# Nanobody design against a DUF1636 domain-containing protein

Target, a DUF1636 domain-containing protein from Alphaproteobacteria: MTTQLTICLTCQKNTGTELYNIMTELGTPDGVKIEGFDCLWSCSSACSVQIKSPGKCGYHLGGFTATEDHAAALIDFAGEYHLSATGEVSFDLWPEAIKGHFMARIPPLK

Starting nanobody, numbered sequentially along the chain: QVQLVESGGGLAKPGGSLRLSCVATGTSVRFWTKGWYRQAPGKDRELVAEITYEGTTNYADSVKGRFTISRDDAKNAVYLQMSDLKSEDTAVYYCNIVRYLKKDPDRPGLSYWGQGTRVTVSS

The predicted pose of the binder on its target:
Amino acid sequence: MTTQLTICLTCQKNTGTELYNIMTELGTPDGVKIEGFDCLWSCSSACSVQIKSPGKCGYHLGGFTATEDHAAALIDFAGEYHLSATGEVSFDLWPEAIKGHFMARIPPLK
Amino acid sequence: QVQLVESGGGLAKPGGSLRLSCVATGTSVRFWTKGWYRQAPGKDRELVAEITYEGTTNYADSVKGRFTISRDDAKNAVYLQMSDLKSEDTAVYYCNIVRYLKKDPDRPGLSYWGQGTRVTVSS
């Protein structure tokens, strides 16, 4: 199925839109789709991002800047999440930029 | 912090074999192009072998048929099997990972390098 990587577009004077653009330039693995959303209501923890897939718990992350390092880290983590049957990703495979950025675990939709 | 740590270098006799390993921490390397470069004394660093995310391999002409690059994405590792070693293979070997930007092929987005492992081939 498809993993959604959603970026809050309006965070920090459009820094989220800039992050979105860098992600599209890097490209994503098969099965990971980048999506923009106007506001995720986490502006105090900008830039914020969500990762979710049907049947898995989702994640809400924050504190990213519009840099190639953060863009690549988010895409790589979303790719590992997509390949995981449960959505759990081995800590050994976590990009350093993801550590400490998790804000919430989101229950799956029915 | 991203780190690449090479191992498996050392002294070999001509015709011998060595297996180099590179283990990454601080990032998953699955979606990166992974490679081995080498630098002999007094020479420029040159590509030896690379493997893309999709599994496509590329080799320098001087090592084709003798060296094989491989990966283990679950262990965050890339390997170089070196066979039929020759004295001209003597060099420091460096592990590298790279991510290219689609819009600007002259600007690879990110790259990281290991510290190198020495290979010496002598009788």

None of these binders has been made or tested, so all structures and outcomes are computed predictions.

Round 1. On this prediction, W32R in CDR1 would make binding weaker than in the starting design. The binder's Trp32 donates a hydrogen bond to the target's Asp76, and arginine replaces it with a salt bridge. Nearby, binder Phe31 gains contact with target Leu83, while binder Ser28 stops resting against target Glu80. The rigid indole may suit this helix surface better than a flexible charged chain. Trp32 stays.

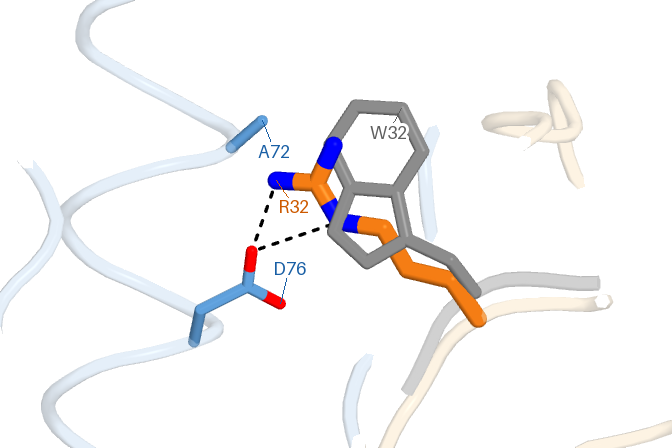
W32R beside target Ala72 and Asp76, with the old side chain in gray, the new one in orange and target residues in blue. These views use one predicted model apiece and draw its polar contacts as dashes; the text goes by what most predictions agree on, which may be fewer bonds.

Round 2. The complex with the binder bearing R30S, in CDR1, is likely far looser than with the starting design. Binder Arg30 lies against the target's Glu80 and Leu83 and forms a salt bridge with Glu80. With serine, the binder cannot be placed reliably on the target, plausibly because both the charge and the reach of arginine are gone. The mutation is dropped.

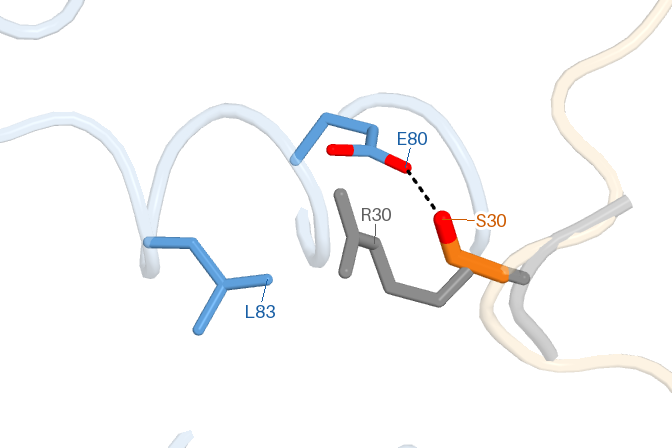
R30S with target Glu80 and Leu83.

Round 3. K103S, in CDR3, reads as a predicted gain for binding. Binder Lys103 leans on the target's Glu25 and pairs with its charge, whereas serine hydrogen-bonds to Glu25 through both backbone and side chain. Binder Thr27 also gains a hydrogen bond to target Asp76. Short, directed bonds may be worth more here than a salt bridge from a mobile lysine. K103S is carried forward.

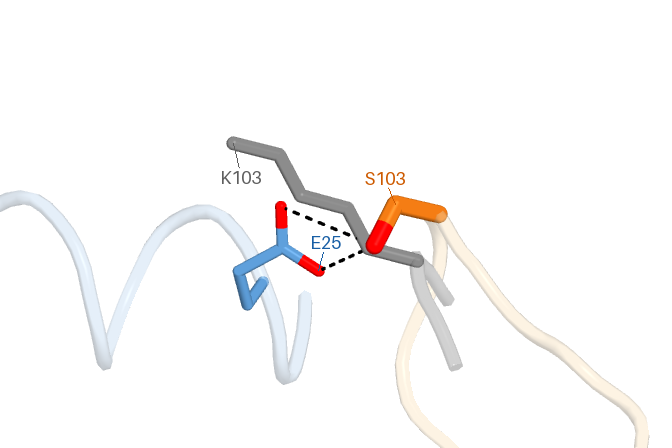
K103S with target Glu25.

Round 4. With G109N and L110R in CDR3, the target is predicted to be engaged about as well as by the best design so far. Binder Gly109 only grazes target Glu68, and asparagine finds no lasting partner. Binder Leu110 rests against Glu68, while arginine forms salt bridges with target Glu25 and Glu68 and lies against Leu26. The binder shifts: the backbones of its Gln1 and Ser28 bond to target Asp69 and Asp76, respectively, but its Gly26, Thr27 and Ser28 lose their hydrogen bonds to target Glu96, Asp76 and Glu80. Gains and losses appear to cancel, and neither mutation is kept.

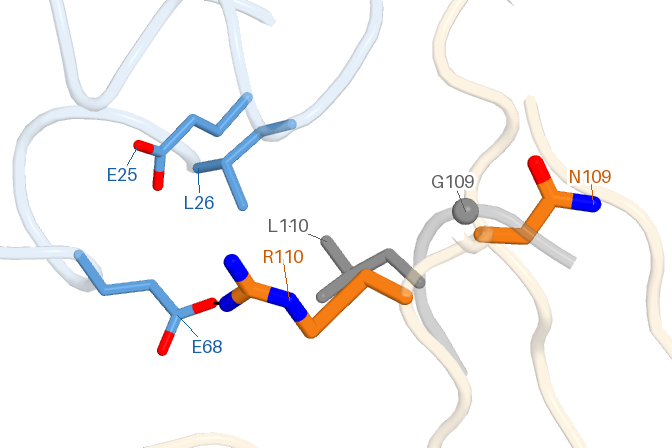
G109N and L110R with target Glu25, Leu26 and Glu68, the old binder laid onto the new pose.

Round 5. On this prediction, L101I in CDR3 would weaken binding. Binder Leu101 sits against the target's Glu25, which isoleucine hardly reaches. The pose moves, bringing binder Ser28 against target Asp76 and binder Trp32 against target Gly27, but breaking the hydrogen bonds from binder Gly26, Thr27 and Ser28 to target Glu96, Asp76 and Glu80. The two side chains are equal in size, so branching next to the backbone is the probable difficulty. Leu101 stays.

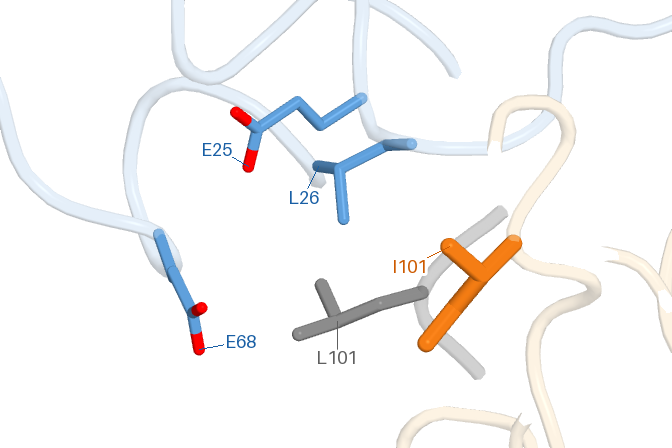
L101I with target Glu25, Leu26 and Glu68.

Round 6. The modelled complex bearing G109A and S111D, both in CDR3, is likely tighter than with the best design so far. Binder position 109 only brushes target Glu68 before and after, and position 111 has no stable target contact in either form. The new contacts lie elsewhere, between binder Ser28 and target Leu93 and between binder Leu101 and target Leu26. The pair may settle the loop into a more suitable shape, though the contacts do not establish this or show which mutation matters. Both are carried forward.

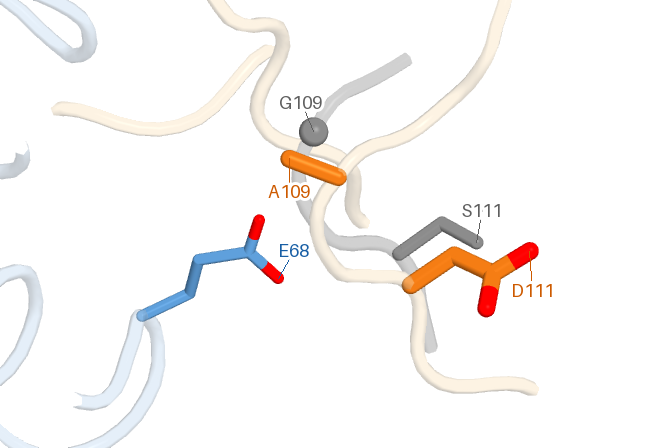
G109A and S111D with target Glu68.

Round 7. L101D amounts to a large predicted loss for binding. Binder Leu101 now nestles against both Glu25 and Leu26 of the target, and with aspartate no dependable binding arrangement emerges. Aspartate removes nonpolar surface and would put a negative charge near target Glu25, so lost packing and repulsion are both reasonable explanations. The mutation is discarded.

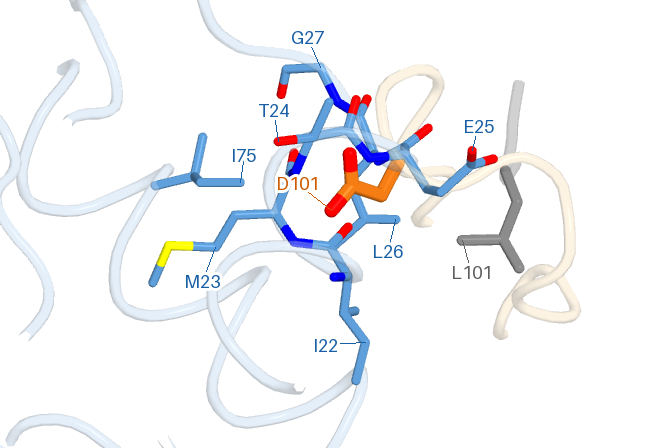
L101D laid onto the earlier design's pose, with target residues including Ile22, Glu25, Leu26 and Ile75.

Round 8. With L101F in place, the target is expected to be engaged about as well as by the best design so far. Phenylalanine keeps leucine's contacts with target Glu25 and Leu26 and extends to Glu68. Binder Trp32 meets target Ala72 and binder Arg107 forms a salt bridge with Glu68, but binder Ser28 and Leu110 lose their packing against target Leu93 and Asp69. The site seems to accept a larger hydrophobic group without rewarding it. Leu101 is retained.

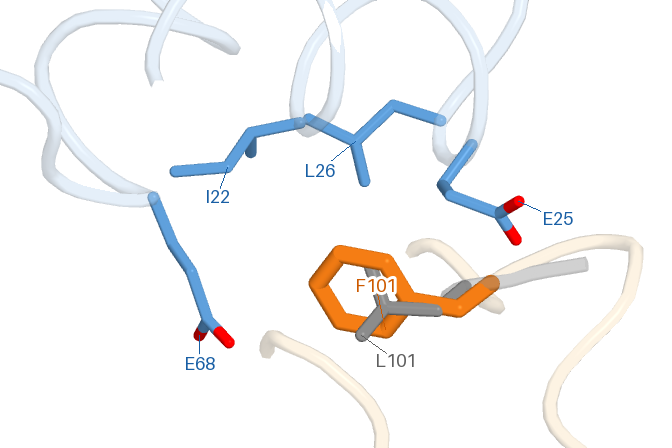
L101F with target Ile22, Glu25, Leu26 and Glu68.

Round 9. As computed, R30Y would make binding weaker. Tyrosine preserves the contact that binder Arg30 makes with target Leu83, but neither the packing nor the salt bridge with Glu80. Binder Phe31 also loses contact with target Asp76. The predicted loss is smaller than with serine, which suggests that reaching Leu83 does part of arginine's job and engaging Glu80 does the rest. Arg30 stays.

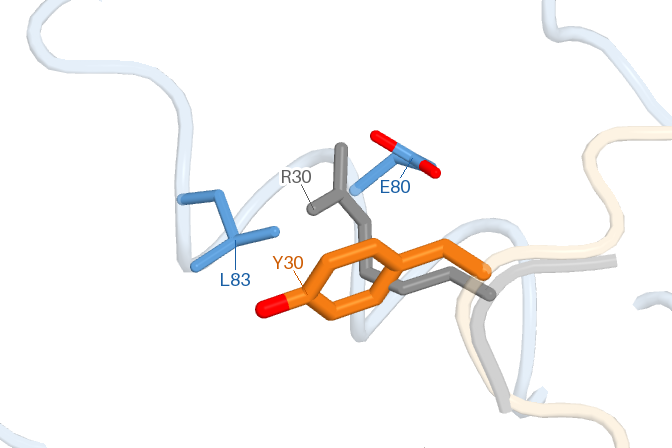
R30Y with target Glu80 and Leu83.

Round 10. The complex bearing Y100V, in CDR3, is likely about as tight as with the best design so far. Tyrosine and valine alike make only glancing contact with the target's Glu25 and Leu26. This side chain appears to contribute little to the interface, despite being next to binder Leu101. The mutation is not adopted.

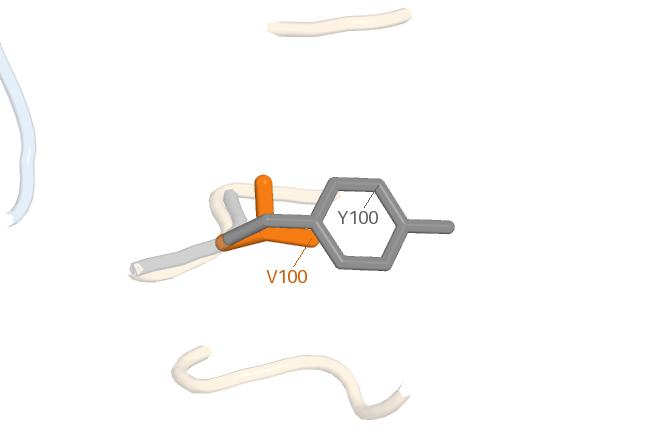
Y100V, with no target residue close enough to be drawn.

Round 11. Together, L110K and Y112F in CDR3 come out as a large predicted loss for binding. Beforehand, binder Leu110 lies across the target's Glu68 and Asp69, and binder Tyr112 hydrogen-bonds to Asp69. The double mutant has no trustworthy placement on the target. Phenylalanine lacks tyrosine's hydroxyl, and lysine may not reproduce leucine's fit, however suitable its charge looks beside these acids. The two effects cannot be separated here, and both mutations are dropped.

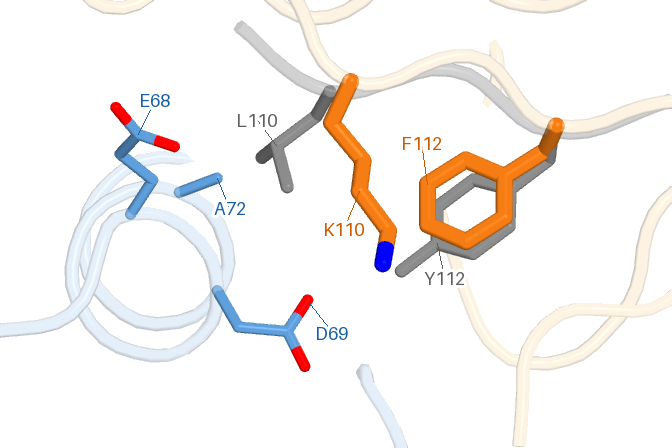
L110K and Y112F laid onto the earlier design's pose, with target Glu68, Asp69 and Ala72.

Round 12. With Y112W in place, the modelled binder engages the target about as well as the best design so far. The hydrogen bond from binder Tyr112 to target Asp69 disappears, and tryptophan makes no persistent contact in its place. That bond therefore looks dispensable, which casts suspicion on L110K in the previous round, although tryptophan is not a direct test of phenylalanine. Tyr112 is retained.

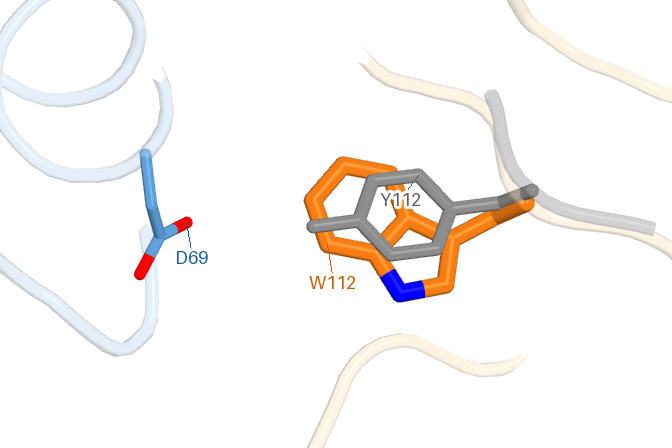
Y112W with target Asp69.

Round 13. On this prediction, L110N would make binding much weaker. Asparagine still touches the target's Glu68, and it exchanges leucine's packing against Asp69 for a hydrogen bond. So modest a change in contacts does not explain the size of the loss. One possibility is that burying leucine is favorable, whereas asparagine must give up bonds to water to make its new one. Leu110 stays.

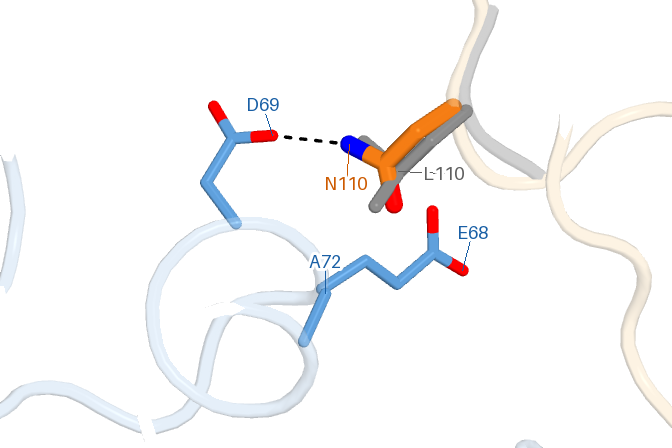
L110N with target Glu68, Asp69 and Ala72.

Round 14. The complex bearing F31S in CDR1 and L110R in CDR3 is likely far looser than with the best design so far. Binder Phe31 sits among the target's Pro29, Asp76, Gly79 and Glu80, while binder Leu110 covers target Glu68 and Asp69. With both replaced, the binder's position becomes uncertain. Glycine leaves room on a helix for a ring to lie close, and serine could not fill that space. Since L110R is tolerated in round 4, F31S is the likelier cause, but the neighboring loop residues differ there and neither mutation is isolated. Neither is kept.

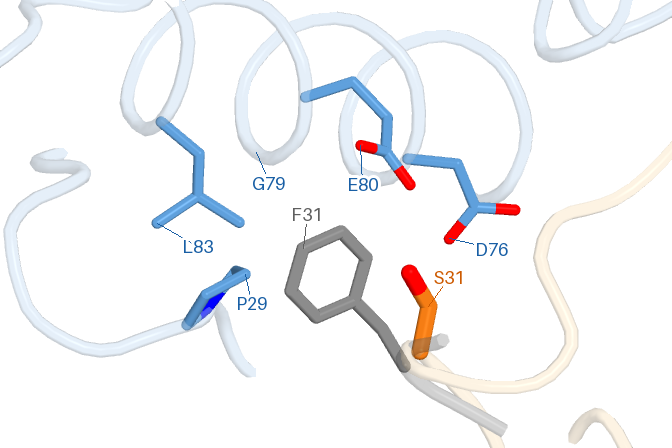
F31S laid onto the earlier design's pose, with target Pro29, Asp76, Gly79, Glu80 and Leu83.

Round 15. K102G, in CDR3, reads as a large loss in predicted binding. Binder Lys102 rests against the target's Glu25, and their backbones share a hydrogen bond. The glycine variant yields no convincing bound structure. Glycine could in principle make the same bond, so the loss may come from the missing side-chain packing or from a loop too flexible to hold its backbone in position. Lys102 stays.

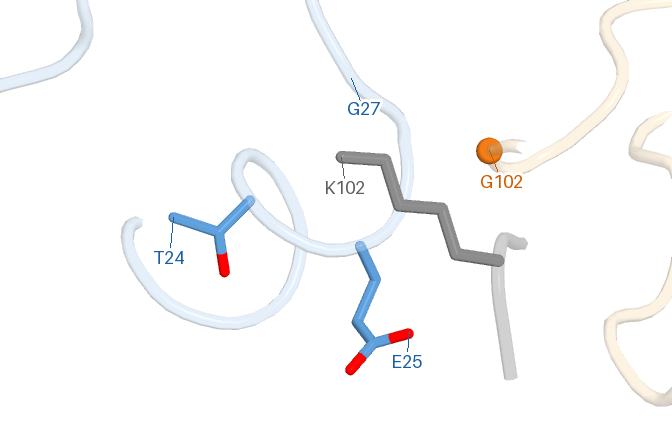
K102G with target Thr24, Glu25 and Gly27.

Round 16. With T27V in CDR1, the target is predicted to be engaged better than by the best design so far. At this stage binder Thr27 only skims the target's Asp76, Leu93, Trp94 and Pro95, and valine lightly touches the same residues except Leu93. Elsewhere, the backbone of binder Gln1 gains a hydrogen bond to target Glu96, and binder Arg99 settles against target Leu26. Replacing a hydroxyl with a methyl group may suit these partly nonpolar surroundings and seat the binder better. T27V is carried forward.

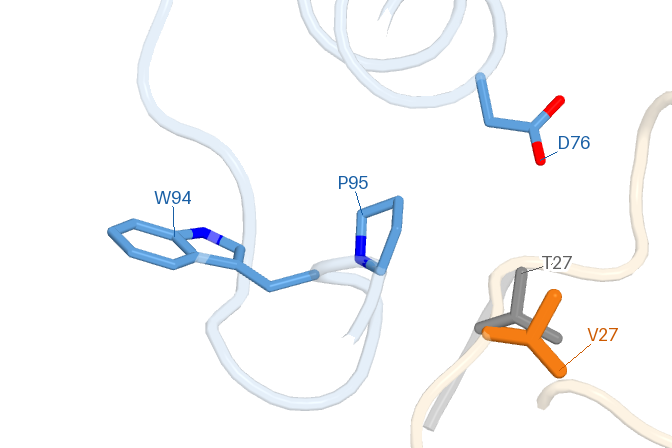
T27V with target Asp76, Trp94 and Pro95.

Round 17. On this prediction, G26V in CDR1 would make binding weaker. The main-chain hydrogen bond between binder position 26 and target Glu96 survives. However, binder Gln1 and Tyr112 lose their hydrogen bonds to target Glu96 and Asp69, and binder Arg99 comes away from target Leu26. A branched side chain may strain a loop shape that glycine adopts easily, with effects that spread across the interface. Gly26 stays.

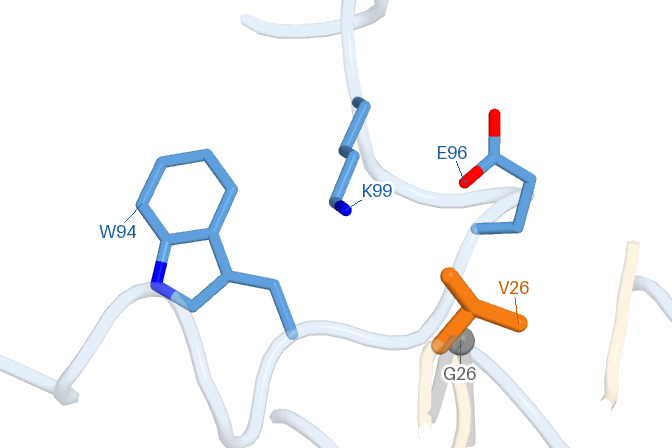
G26V with target Trp94, Glu96 and Lys99.

The best design overall carries T27V, K103S, G109A and S111D. It is predicted to bind far better than the starting nanobody, and its interface is modelled with confidence.

Final sequence: QVQLVESGGGLAKPGGSLRLSCVATGVSVRFWTKGWYRQAPGKDRELVAEITYEGTTNYADSVKGRFTISRDDAKNAVYLQMSDLKSEDTAVYYCNIVRYLKSDPDRPALDYWGQGTRVTVSS

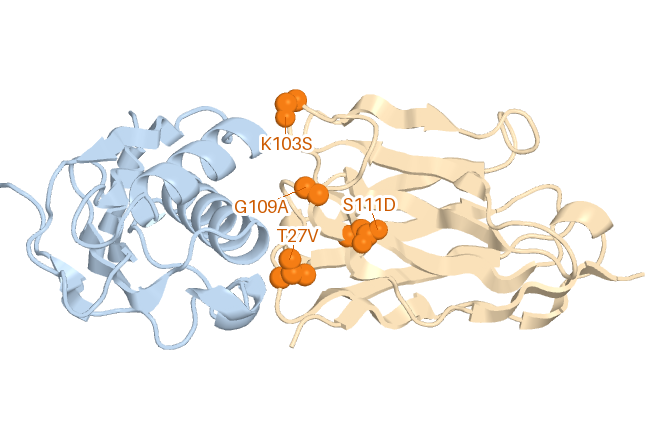
The whole final complex, with the target in pale blue, the binder in pale orange and the side chains that differ from the start as orange spheres.

The predictions favor a binder that meets this acidic surface with close packing and selectively placed positive charge. In CDR1, they favor a long, basic Arg30 against target Glu80 and Leu83, an aromatic Phe31 over target Pro29 and Gly79, and Trp32 bonded to target Asp76, which also forms a salt bridge with binder Arg99. At the start of that loop, they prefer glycine at position 26, its backbone bonded to target Glu96, and a small nonpolar valine at 27.

In CDR3, they favor leucine or phenylalanine at 101 against target Glu25 and Leu26, followed by Lys102 and a short, polar Ser103, both hydrogen-bonded to Glu25. Binder Ala109 and Asp111 help as a pair, apparently indirectly. Leucine is the best-supported choice at 110, against target Glu68 and Asp69, with arginine breaking even only alongside G109N in a shifted pose. Binder positions 100 and 112 tolerate valine and tryptophan, respectively.

The changes to avoid, on these predictions, are serine or tyrosine at binder position 30, aspartate or isoleucine at 101, glycine at 102, asparagine at 110 and valine at 26, along with the pairs L110K with Y112F and F31S with L110R. Charge matching alone is a poor guide: predicted binding falls when W32R adds a salt bridge and rises when K103S removes one.